Antibody replacements at a charged surface of DsrE

The target was DsrE, annotated as a sulfur reduction protein, from the Asgard group of archaea; the sequence may represent a single domain.

Target sequence: MEMERVLIIFRKGPYGHINSLEGIRIAQGLLVLDVEADAVFIDDGVFNLVKDQNPTGIGHHSVMGALEAMHRYDIPIFACKQSMQKRGLTIEDIDPALEVKVISLEELSDLLLQAEATIAL

Starting antibody Fv: VH: QVHLVQSGAEVKKPGASVKVSCKASGYINTSRRLHWVRQAPGQRLEWMGWIIPKTAFARYSQKFQDRVTITRDTSASTAYMELSSLRSEDTAVYYCALSLRYRAFGPFDIWGQGTMVTVSS VL: DIVMTQSPDSLAVSLGERATINCKSSQNLYDILDQKNLLAWYQQKPGQPPKLLFYWASTRASGVPDRFSGSGSGTDFTLTISSLQAEDVAVYYCHQSYDRVRTFGGGTKVEIK

Modelled complex:
């Protein structure tokens, strides 16, 4: 049966730009195939969402620029609250333009159960 | 064949709230976004927000985010839009709409019949 | 927000003659991912919801008569009715879905002269 909604799970921080950029490229590929995507950032993945202090120094493969594109395509962006708390992050650290929804472990469990497929990076 | 059937016309006083329903009949992909769009008399269409019925995740236009709530009842195949603190300029026809094939960048190809909401003292 | 500007505001055309409706966006609507301009056209008759005519600027929606055509790219778009019929009397709207906040043009009312 056709997949209609895929959850992409980002577990690794921005220091491995290839992993995060690969996840965003996969999300864009799913949209081209008319498959819905959700993006959730857990564990070290939450660091990808932190504001860049030097926004003008970004190259074409910047994680922040890729996140902005993903948001423009209406891909929902979630961040695990527990993962943020363990790493000393609050919503104040996240770029508000991305409209990230901080979610509980219960809400994360709901996303996993509702997804027809998952891709973990 | 998908049809969207909305609740009937409403007359409200300033400061009240209104809740418009949108029931889907026929097959509907609950992973697709259901949008709300309004049109004041003689004015252009104005996008208000969307919901993903499967996850209940919603996004709102910044203009409306303080006053609008979009929800759904999956057992009734029904979405709701509630607009609070009504003003006379909220007098409009309210539509629900779907983009079935081109959701990421898509136009609205299925529309409800519209619900007239009149706000007068 | 992306501003959508239509011209003219109203247009009176004799039956069988050409009607031309223009739409200009404040930003380029070309999307690299889809390789398409994210511009749609709707027809709306009194008391009815909008009806989709075109998406991706020039792609015809199902059931739209051949006399309608959509063209343009970037910031400038055109809807053309090659031979106006009585049932084409309506208000026409352009609509962009390039930005997360979707915006519509102000409309062009087409009437029979």
């Amino acid at each position: 049966m056709e997949m209609e909604r895929v959850l992409i799970i980002f577990r690794k921080g921005p220091y491995g730009h290839i992993n995060s950029l690969e996840g965003i490229r996969i999300a864009q590929g799913l949209l081209v195939l008319d498959v819905e995507a959700d993006a959730v950032f857990i564990d070290d993945g939450v660091f990808n969402l932190v504001k860049d202090q030097n926004p003008t120094g970004i190259g074409h493969h910047s994680v922040m620029g890729a996140l902005e594109a993903m948001h423009r395509y209406d891909i929902p962006i979630f961040a695990c609250k527990q993962s943020m708390q363990k790493r000393g992050l609050t919503i104040e650290d996240i770029d508000p333009a991305l409209e990230v929804k901080v979610i509980s472990l219960e809400e994360l469990s709901d996303l996993l159960l509702q997804a027809e497929a998952t891709i973990a990076l | 064949q998908v049809h969207l059937v909305q609740s009937g016309a409403e007359v409200k006083k300033p400061g009240a709230s209104v809740k418009v329903s949108c029931k889907a009949s026929g097959y509907i992909n609950t992973s697709r976004r259901l949008h709300w769009v309004r049109q004041a008399p003689g004015q252009r269409l104005e996008w208000m927000g969307w919901i993903i019925p499967k996850t209940a995740f919603a996004r709102y236009s910044q203009k409306f985010q303080d006053r609008v709530t979009i929800t759904r009842d999956t057992s009734a195949s029904t979405a709701y839009m509630e607009l609070s603190s009504l003003r006379s300029e909220d007098t409009a026809v309210y539509y629900c709409a779907l983009s079935l094939r081109y959701r990421a960048f898509g136009p609205f190809d299925i529309w409800g019949q519209g619900t007239m909401v009149t706000v007068s003292s | 927000d992306i501003v959508m500007t239509q011209s003219p505001d109203s247009l009176a055309v004799s039956l069988g003659e050409r009607a031309t409706i223009n739409c200009k966006s404040s930003q380029n609507l070309y999307d690299i991912l889809d390789q398409k301009n994210l511009l749609a056209w709707y027809q709306q008759k009194p008391g009815q919801p909008p009806k989709l005519l075109f998406y991706w600027a020039s792609t015809r929606a199902s059931g739209v008569p051949d006399r309608f055509s959509g063209s343009g790219s970037g910031t400038d778009f055109t809807l053309t009715i090659s031979s106006l019929q009585a049932e084409d009397v309506a208000v026409y709207y352009c609509h962009q879905s390039y930005d997360r906040v979707r915006t519509f043009g102000g409309g062009t009312k087409v009437e029979i002269k």

The site combined helical residues, including Leu31, Val32, Arg72 and Tyr73, with strand residues such as Arg5, Glu36, Asp38 and Phe78. Its loops contributed Pro76 and the acidic Glu4, Asp34, Asp74, Glu99 and Glu116. Numbering runs sequentially along each chain and follows no antibody convention. However believable they look, all structures and binding effects described here were computed, not measured.

1. Heavy-chain Y102F, in CDR-H3, left the modelled interaction essentially unchanged. Tyr102 had only grazed target Asp34, and phenylalanine rested more fully against it. The hydroxyl therefore seemed to contribute little, and the starting design remained the running best.

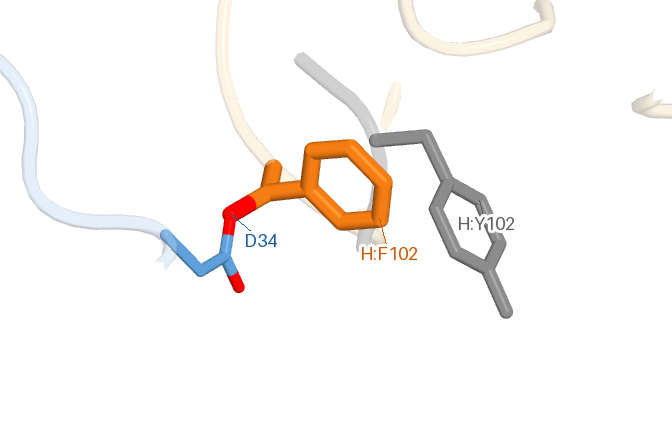
Heavy-chain Y102F beside target Asp34, with the old side chain in gray, the new one in orange and the target in blue. The close-ups each come from a single predicted structure, whose polar contacts are dashed; the text counts only contacts that most of the models share.

2. Heavy-chain T55A with light-chain L33F was predicted to destabilize the complex severely. Thr55, in CDR-H2, had made only glancing contact with target Gln114, whereas Leu33, in CDR-L1, lay against target Gln28, Val32 and Tyr73. The variant could not be placed reliably on the target. A rigid ring may have been too bulky for the leucine's niche, but the two replacements were not separated, and both were dropped.

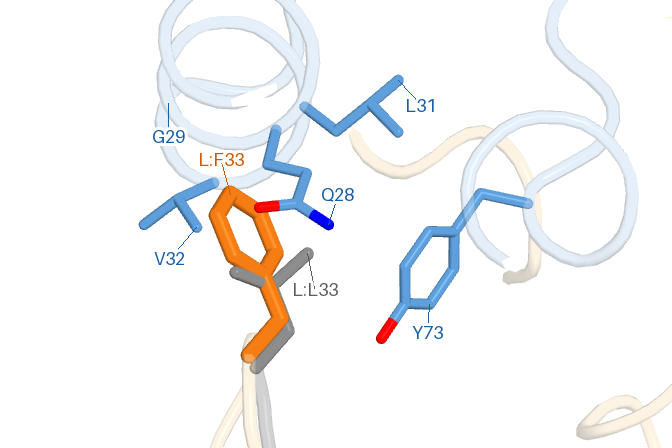
Light-chain L33F laid onto the earlier pose, near target Gln28, Leu31, Val32 and Tyr73.

3. Heavy-chain S31K/I52L with light-chain L33F came out far behind in the prediction and was discarded. Ser31 in CDR-H1 and Ile52 in CDR-H2 had both leaned on target Arg5, the serine also making a backbone hydrogen bond. No dependable binding geometry emerged for the variant. Lysine beside that arginine could have been repulsive, and the recurrence of L33F cast suspicion on the phenylalanine without proving it responsible.

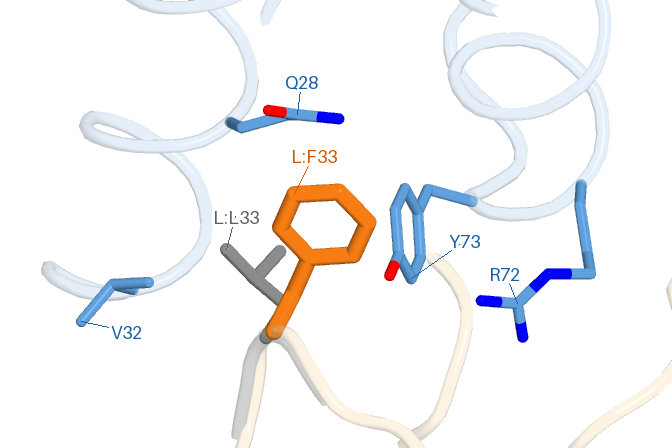
Light-chain L33F laid onto the earlier pose, among target Gln28, Val32, Arg72 and Tyr73.

4. With heavy-chain T55H/A104N, the modelled interaction got much stronger. Where Thr55 had just reached target Gln114, histidine hydrogen-bonded to target Asp38 and settled against Phe78 and Leu111. A ring with polar nitrogens plausibly suited this mix of carboxylate and hydrophobic surface. In CDR-H3, Ala104 had lacked a steady partner, but asparagine bonded to the backbone of target Tyr73 and contacted Asp74. Heavy-chain Arg103 also gained a hydrogen bond to the backbone of target Val32. The credit belonged to the pair, which became the running best.

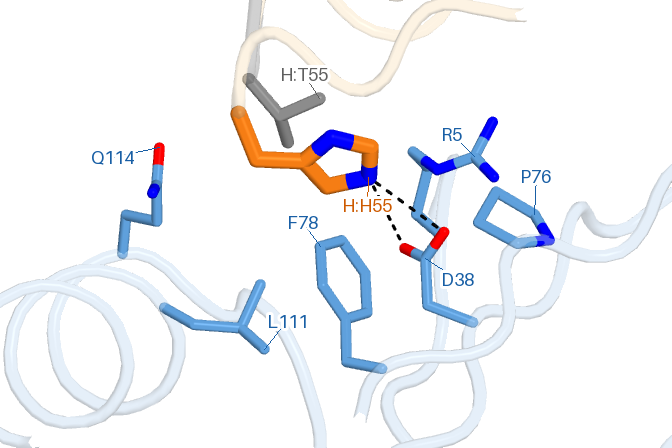
Heavy-chain T55H with target Arg5, Asp38, Pro76, Phe78, Leu111 and Gln114.

5. Heavy-chain F57Q alone made the modelled interaction much weaker. This CDR-H2 phenylalanine had covered target Pro76, Phe78 and Lys101, and with glutamine the antibody's placement became uncertain. A flexible polar amide probably could not replace a broad nonpolar face on that patch, so Phe57 stayed.

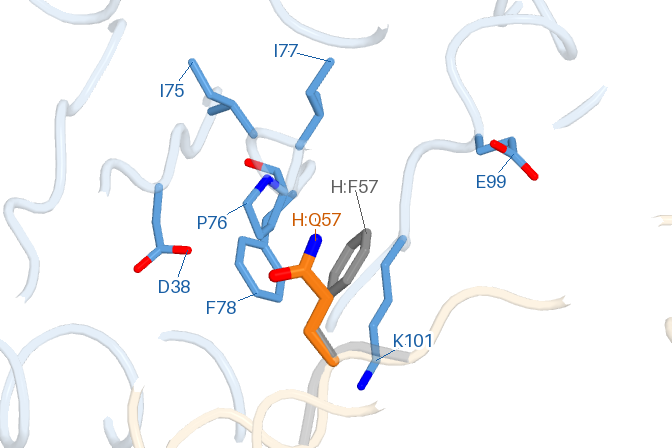
Heavy-chain F57Q laid onto the earlier pose, facing target Pro76, Phe78 and Lys101.

6. The prediction hardly moved for heavy-chain N29S in CDR-H1. Asn29 was by then only brushing target Glu4. Serine formed a hydrogen bond to it, and heavy-chain Arg103 picked up contact with target Leu31. A bond to a loop near the target's N-terminus may have been worth little in competition with water. The replacement was not kept.

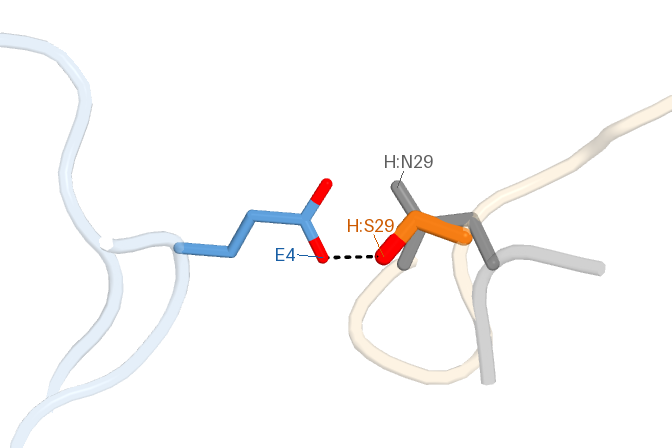
Heavy-chain N29S next to target Glu4.

7. Heavy-chain I52L/R103I with light-chain L33T fell far behind the running best in the prediction. Ile52 had touched target Arg5 and Pro76, Arg103 had hydrogen-bonded to the backbone of target Leu31 and Val32, and Leu33 had sat against target Val32 and Tyr73. The variant yielded no trustworthy complex. Isoleucine has no side-chain donor for those bonds and threonine offers less nonpolar surface than leucine, but the loss could not be assigned to any one replacement.

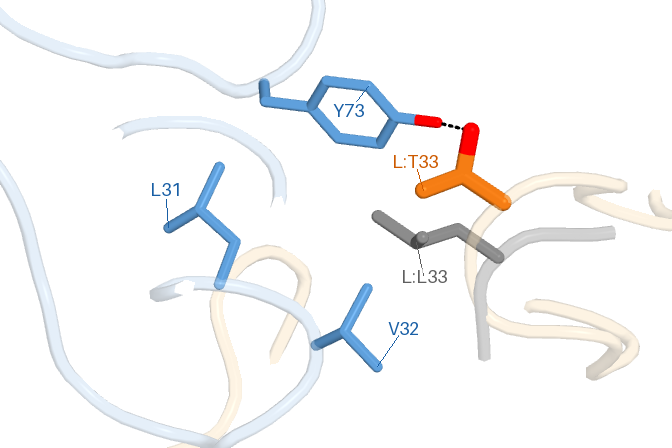
Light-chain L33T with target Leu31, Val32 and Tyr73.

8. Heavy-chain S31V/K54R with light-chain D31Y was predicted to destabilize the complex greatly. Val31 lost the serine's hold on target Arg5. In CDR-H2, Arg54 exchanged the lysine's salt bridge to target Glu116 for bridges to Glu36 and Asp38 and hydrogen bonds to Gln114, but came close to the like charge of Arg5. Heavy-chain His55 also lost its close fit against Asp38. In CDR-L1, Tyr31 touched target Tyr73 but gave up the aspartate's hydrogen bond to it and salt bridge to Arg72. The new pairings apparently did not repay these losses, and the set was dropped.

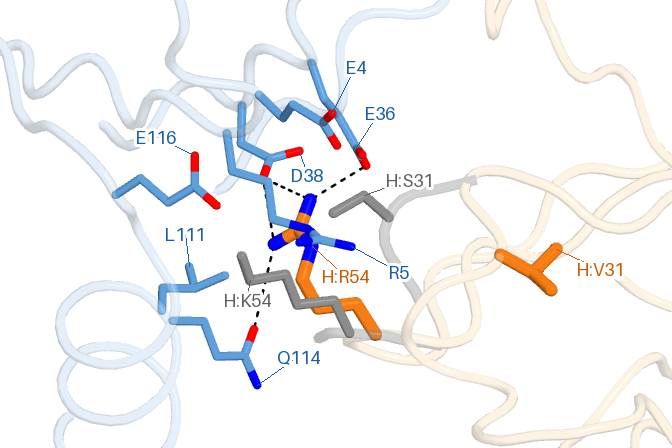
Heavy-chain K54R and S31V near target Arg5, Glu36, Asp38, Gln114 and Glu116.

9. Heavy-chain F105L, in CDR-H3, was predicted to stabilize the complex and became the running best. Leucine lay against target Tyr73 just as phenylalanine had. Elsewhere, heavy-chain Asn29 and Ser31 drew closer to target Glu4 and light-chain Arg100 met target His71, while heavy-chain Arg103 lost its bonds to the target backbone. The smaller side chain may have let the antibody seat differently, although the local contact did not itself explain the gain.

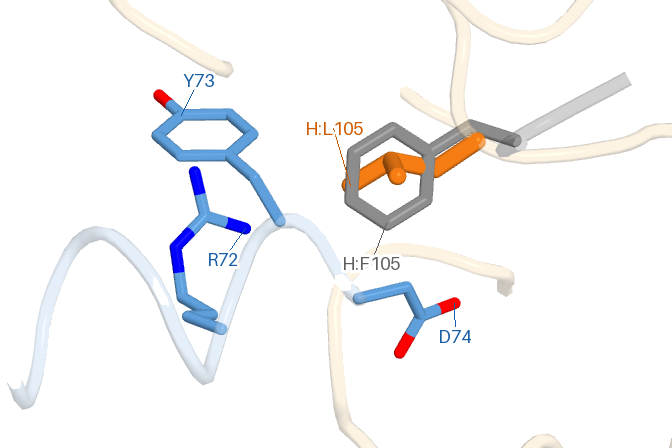
Heavy-chain F105L beside target Arg72, Tyr73 and Asp74.

10. Heavy-chain K54L/Y102P with light-chain D34I came out about level in the prediction. Leu54 forfeited the salt bridge to target Glu116 and only skimmed Arg5 and Gln114. Pro102 fitted against target Asp34 and Glu36, where tyrosine had scarcely reached Asp34. Light-chain position 34, in CDR-L1, had no consistent partner as either residue. A gain and a loss may have cancelled, and the running best stood.

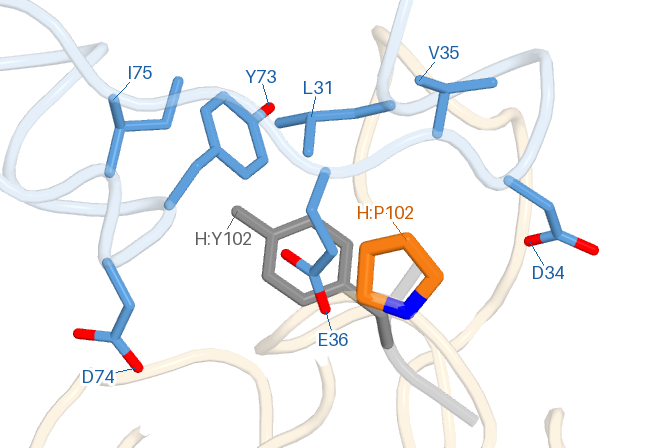
Heavy-chain Y102P near target Asp34, Val35 and Glu36.

11. Heavy-chain R103G weakened the modelled interaction, even though Arg103 had only lightly touched target Leu31, Val32 and Asp34. Glycine made a backbone hydrogen bond to target Glu36, and heavy-chain Trp50 and Tyr102 gained hydrogen bonds too. However, heavy-chain His55 left target Phe78, and heavy-chain Arg59 lost its bond to the backbone of target His71. Extra loop flexibility, or less positive charge near an acidic surface, could account for the cost. Arginine was retained.

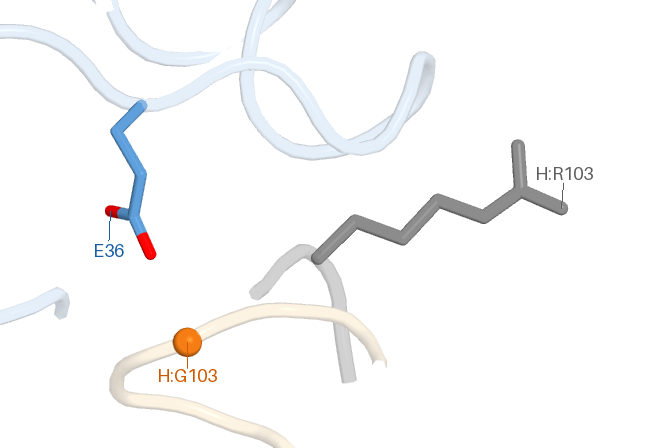
Heavy-chain R103G at target Glu36, with the old binder laid onto the new pose.

12. Combining heavy-chain N29S/R103G made the modelled interaction far weaker. Ser29 kept the hydrogen bond to target Glu4 but not the asparagine's wider contact, and Gly103 merely brushed target Leu31 and Glu36. The same heavy-chain His55 and Arg59 contacts disappeared, and heavy-chain Ile52 lost target Pro76. N29S had been neutral in round 6, so its effect seemed to depend on context. Neither replacement was kept.

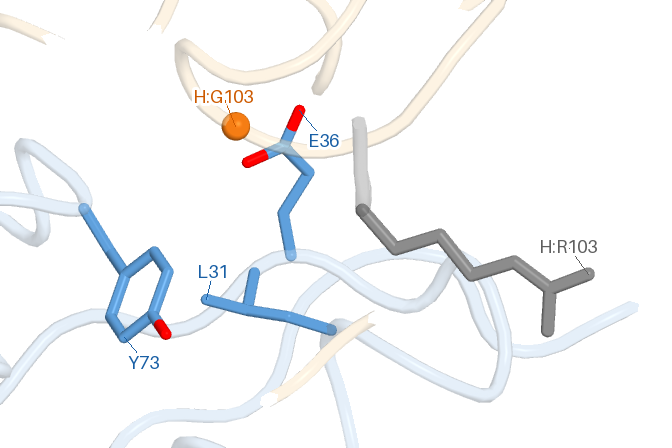
Heavy-chain R103G among target Leu31, Glu36 and Tyr73, with the old binder laid onto the new pose.

13. For heavy-chain F57I/R59K/L105K, the prediction was a large loss of stability, with no credible docked arrangement. Phe57 had covered target Pro76, Phe78 and Lys101, and Leu105 had rested on target Tyr73. Arg59, in CDR-H2, had bridged target Asp74 and Glu99 while bonding to the His71 backbone, a network lysine would struggle to reproduce. Losing the ring fitted the lesson of round 5, though any of the three could have contributed. The running best was unchanged.

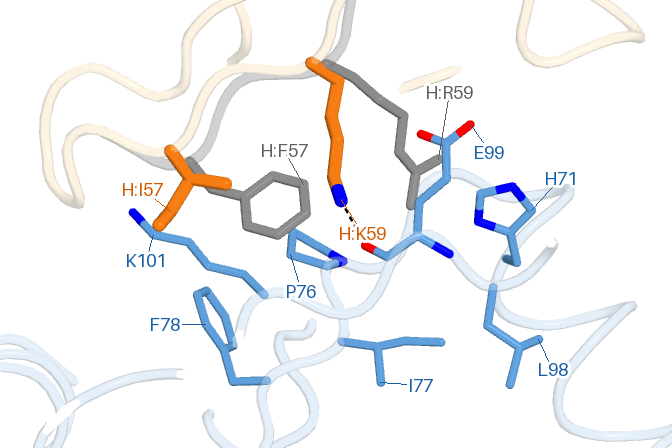
Heavy-chain F57I and R59K with target His71, Pro76, Phe78, Glu99 and Lys101.

14. Heavy-chain Y102P with light-chain Y30F/D34I came out ahead in the prediction and was carried forward. Pro102 again replaced the tyrosine's marginal contact with a fit against target Asp34 and Glu36. This time the previously unengaged light-chain position 34 reached target Val32 as isoleucine, a natural hydrophobic match. Heavy-chain Arg103 formed hydrogen bonds with target Val32 and Asp34, while CDR-H1 eased away from Glu4. Light-chain position 30 had no steady target contact before or after. Compared with round 10, keeping heavy-chain Lys54 may have let the shared replacements pay off, though an indirect effect of Y30F remained possible.

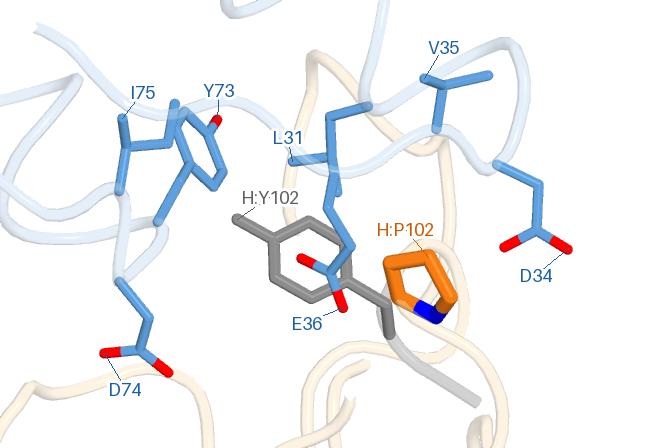
Heavy-chain Y102P against target Asp34, Val35 and Glu36.

The round 14 design was the best overall, carrying heavy-chain T55H/Y102P/A104N/F105L and light-chain Y30F/D34I. Its interface was confidently modelled, and it was predicted to bind far more strongly than the start.

Final antibody Fv: VH: QVHLVQSGAEVKKPGASVKVSCKASGYINTSRRLHWVRQAPGQRLEWMGWIIPKHAFARYSQKFQDRVTITRDTSASTAYMELSSLRSEDTAVYYCALSLRPRNLGPFDIWGQGTMVTVSS VL: DIVMTQSPDSLAVSLGERATINCKSSQNLFDILIQKNLLAWYQQKPGQPPKLLFYWASTRASGVPDRFSGSGSGTDFTLTISSLQAEDVAVYYCHQSYDRVRTFGGGTKVEIK

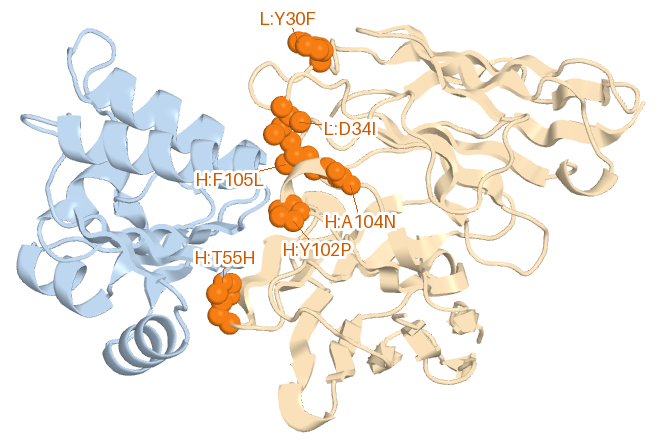
The whole final complex, with the target in pale blue, the binder in pale orange and side chains differing from the start as orange spheres.

For this target, the predictions favored an aromatic ring at heavy-chain 57 over target Pro76 and Phe78, with histidine at heavy-chain 55 reaching Asp38. Around target Val32 and Tyr73 they favored aliphatic side chains: heavy-chain Leu105 and light-chain Leu33 and Ile34. Heavy-chain Pro102, Arg103 and Asn104 completed the preferred CDR-H3, although the proline and asparagine were never tested alone. Complementary charges lined the rest of the interface, with heavy-chain Arg32 and Arg33 at target Glu36, Lys54 at Glu116, Arg59 at Asp74 and Glu99, and light-chain Asp31 at Arg72. The predictions argued against glutamine at heavy-chain 57 and glycine at heavy-chain 103. On the weaker evidence of combined replacements, they also disfavored changing light-chain Leu33 or Asp31 and crowding more positive charge against target Arg5.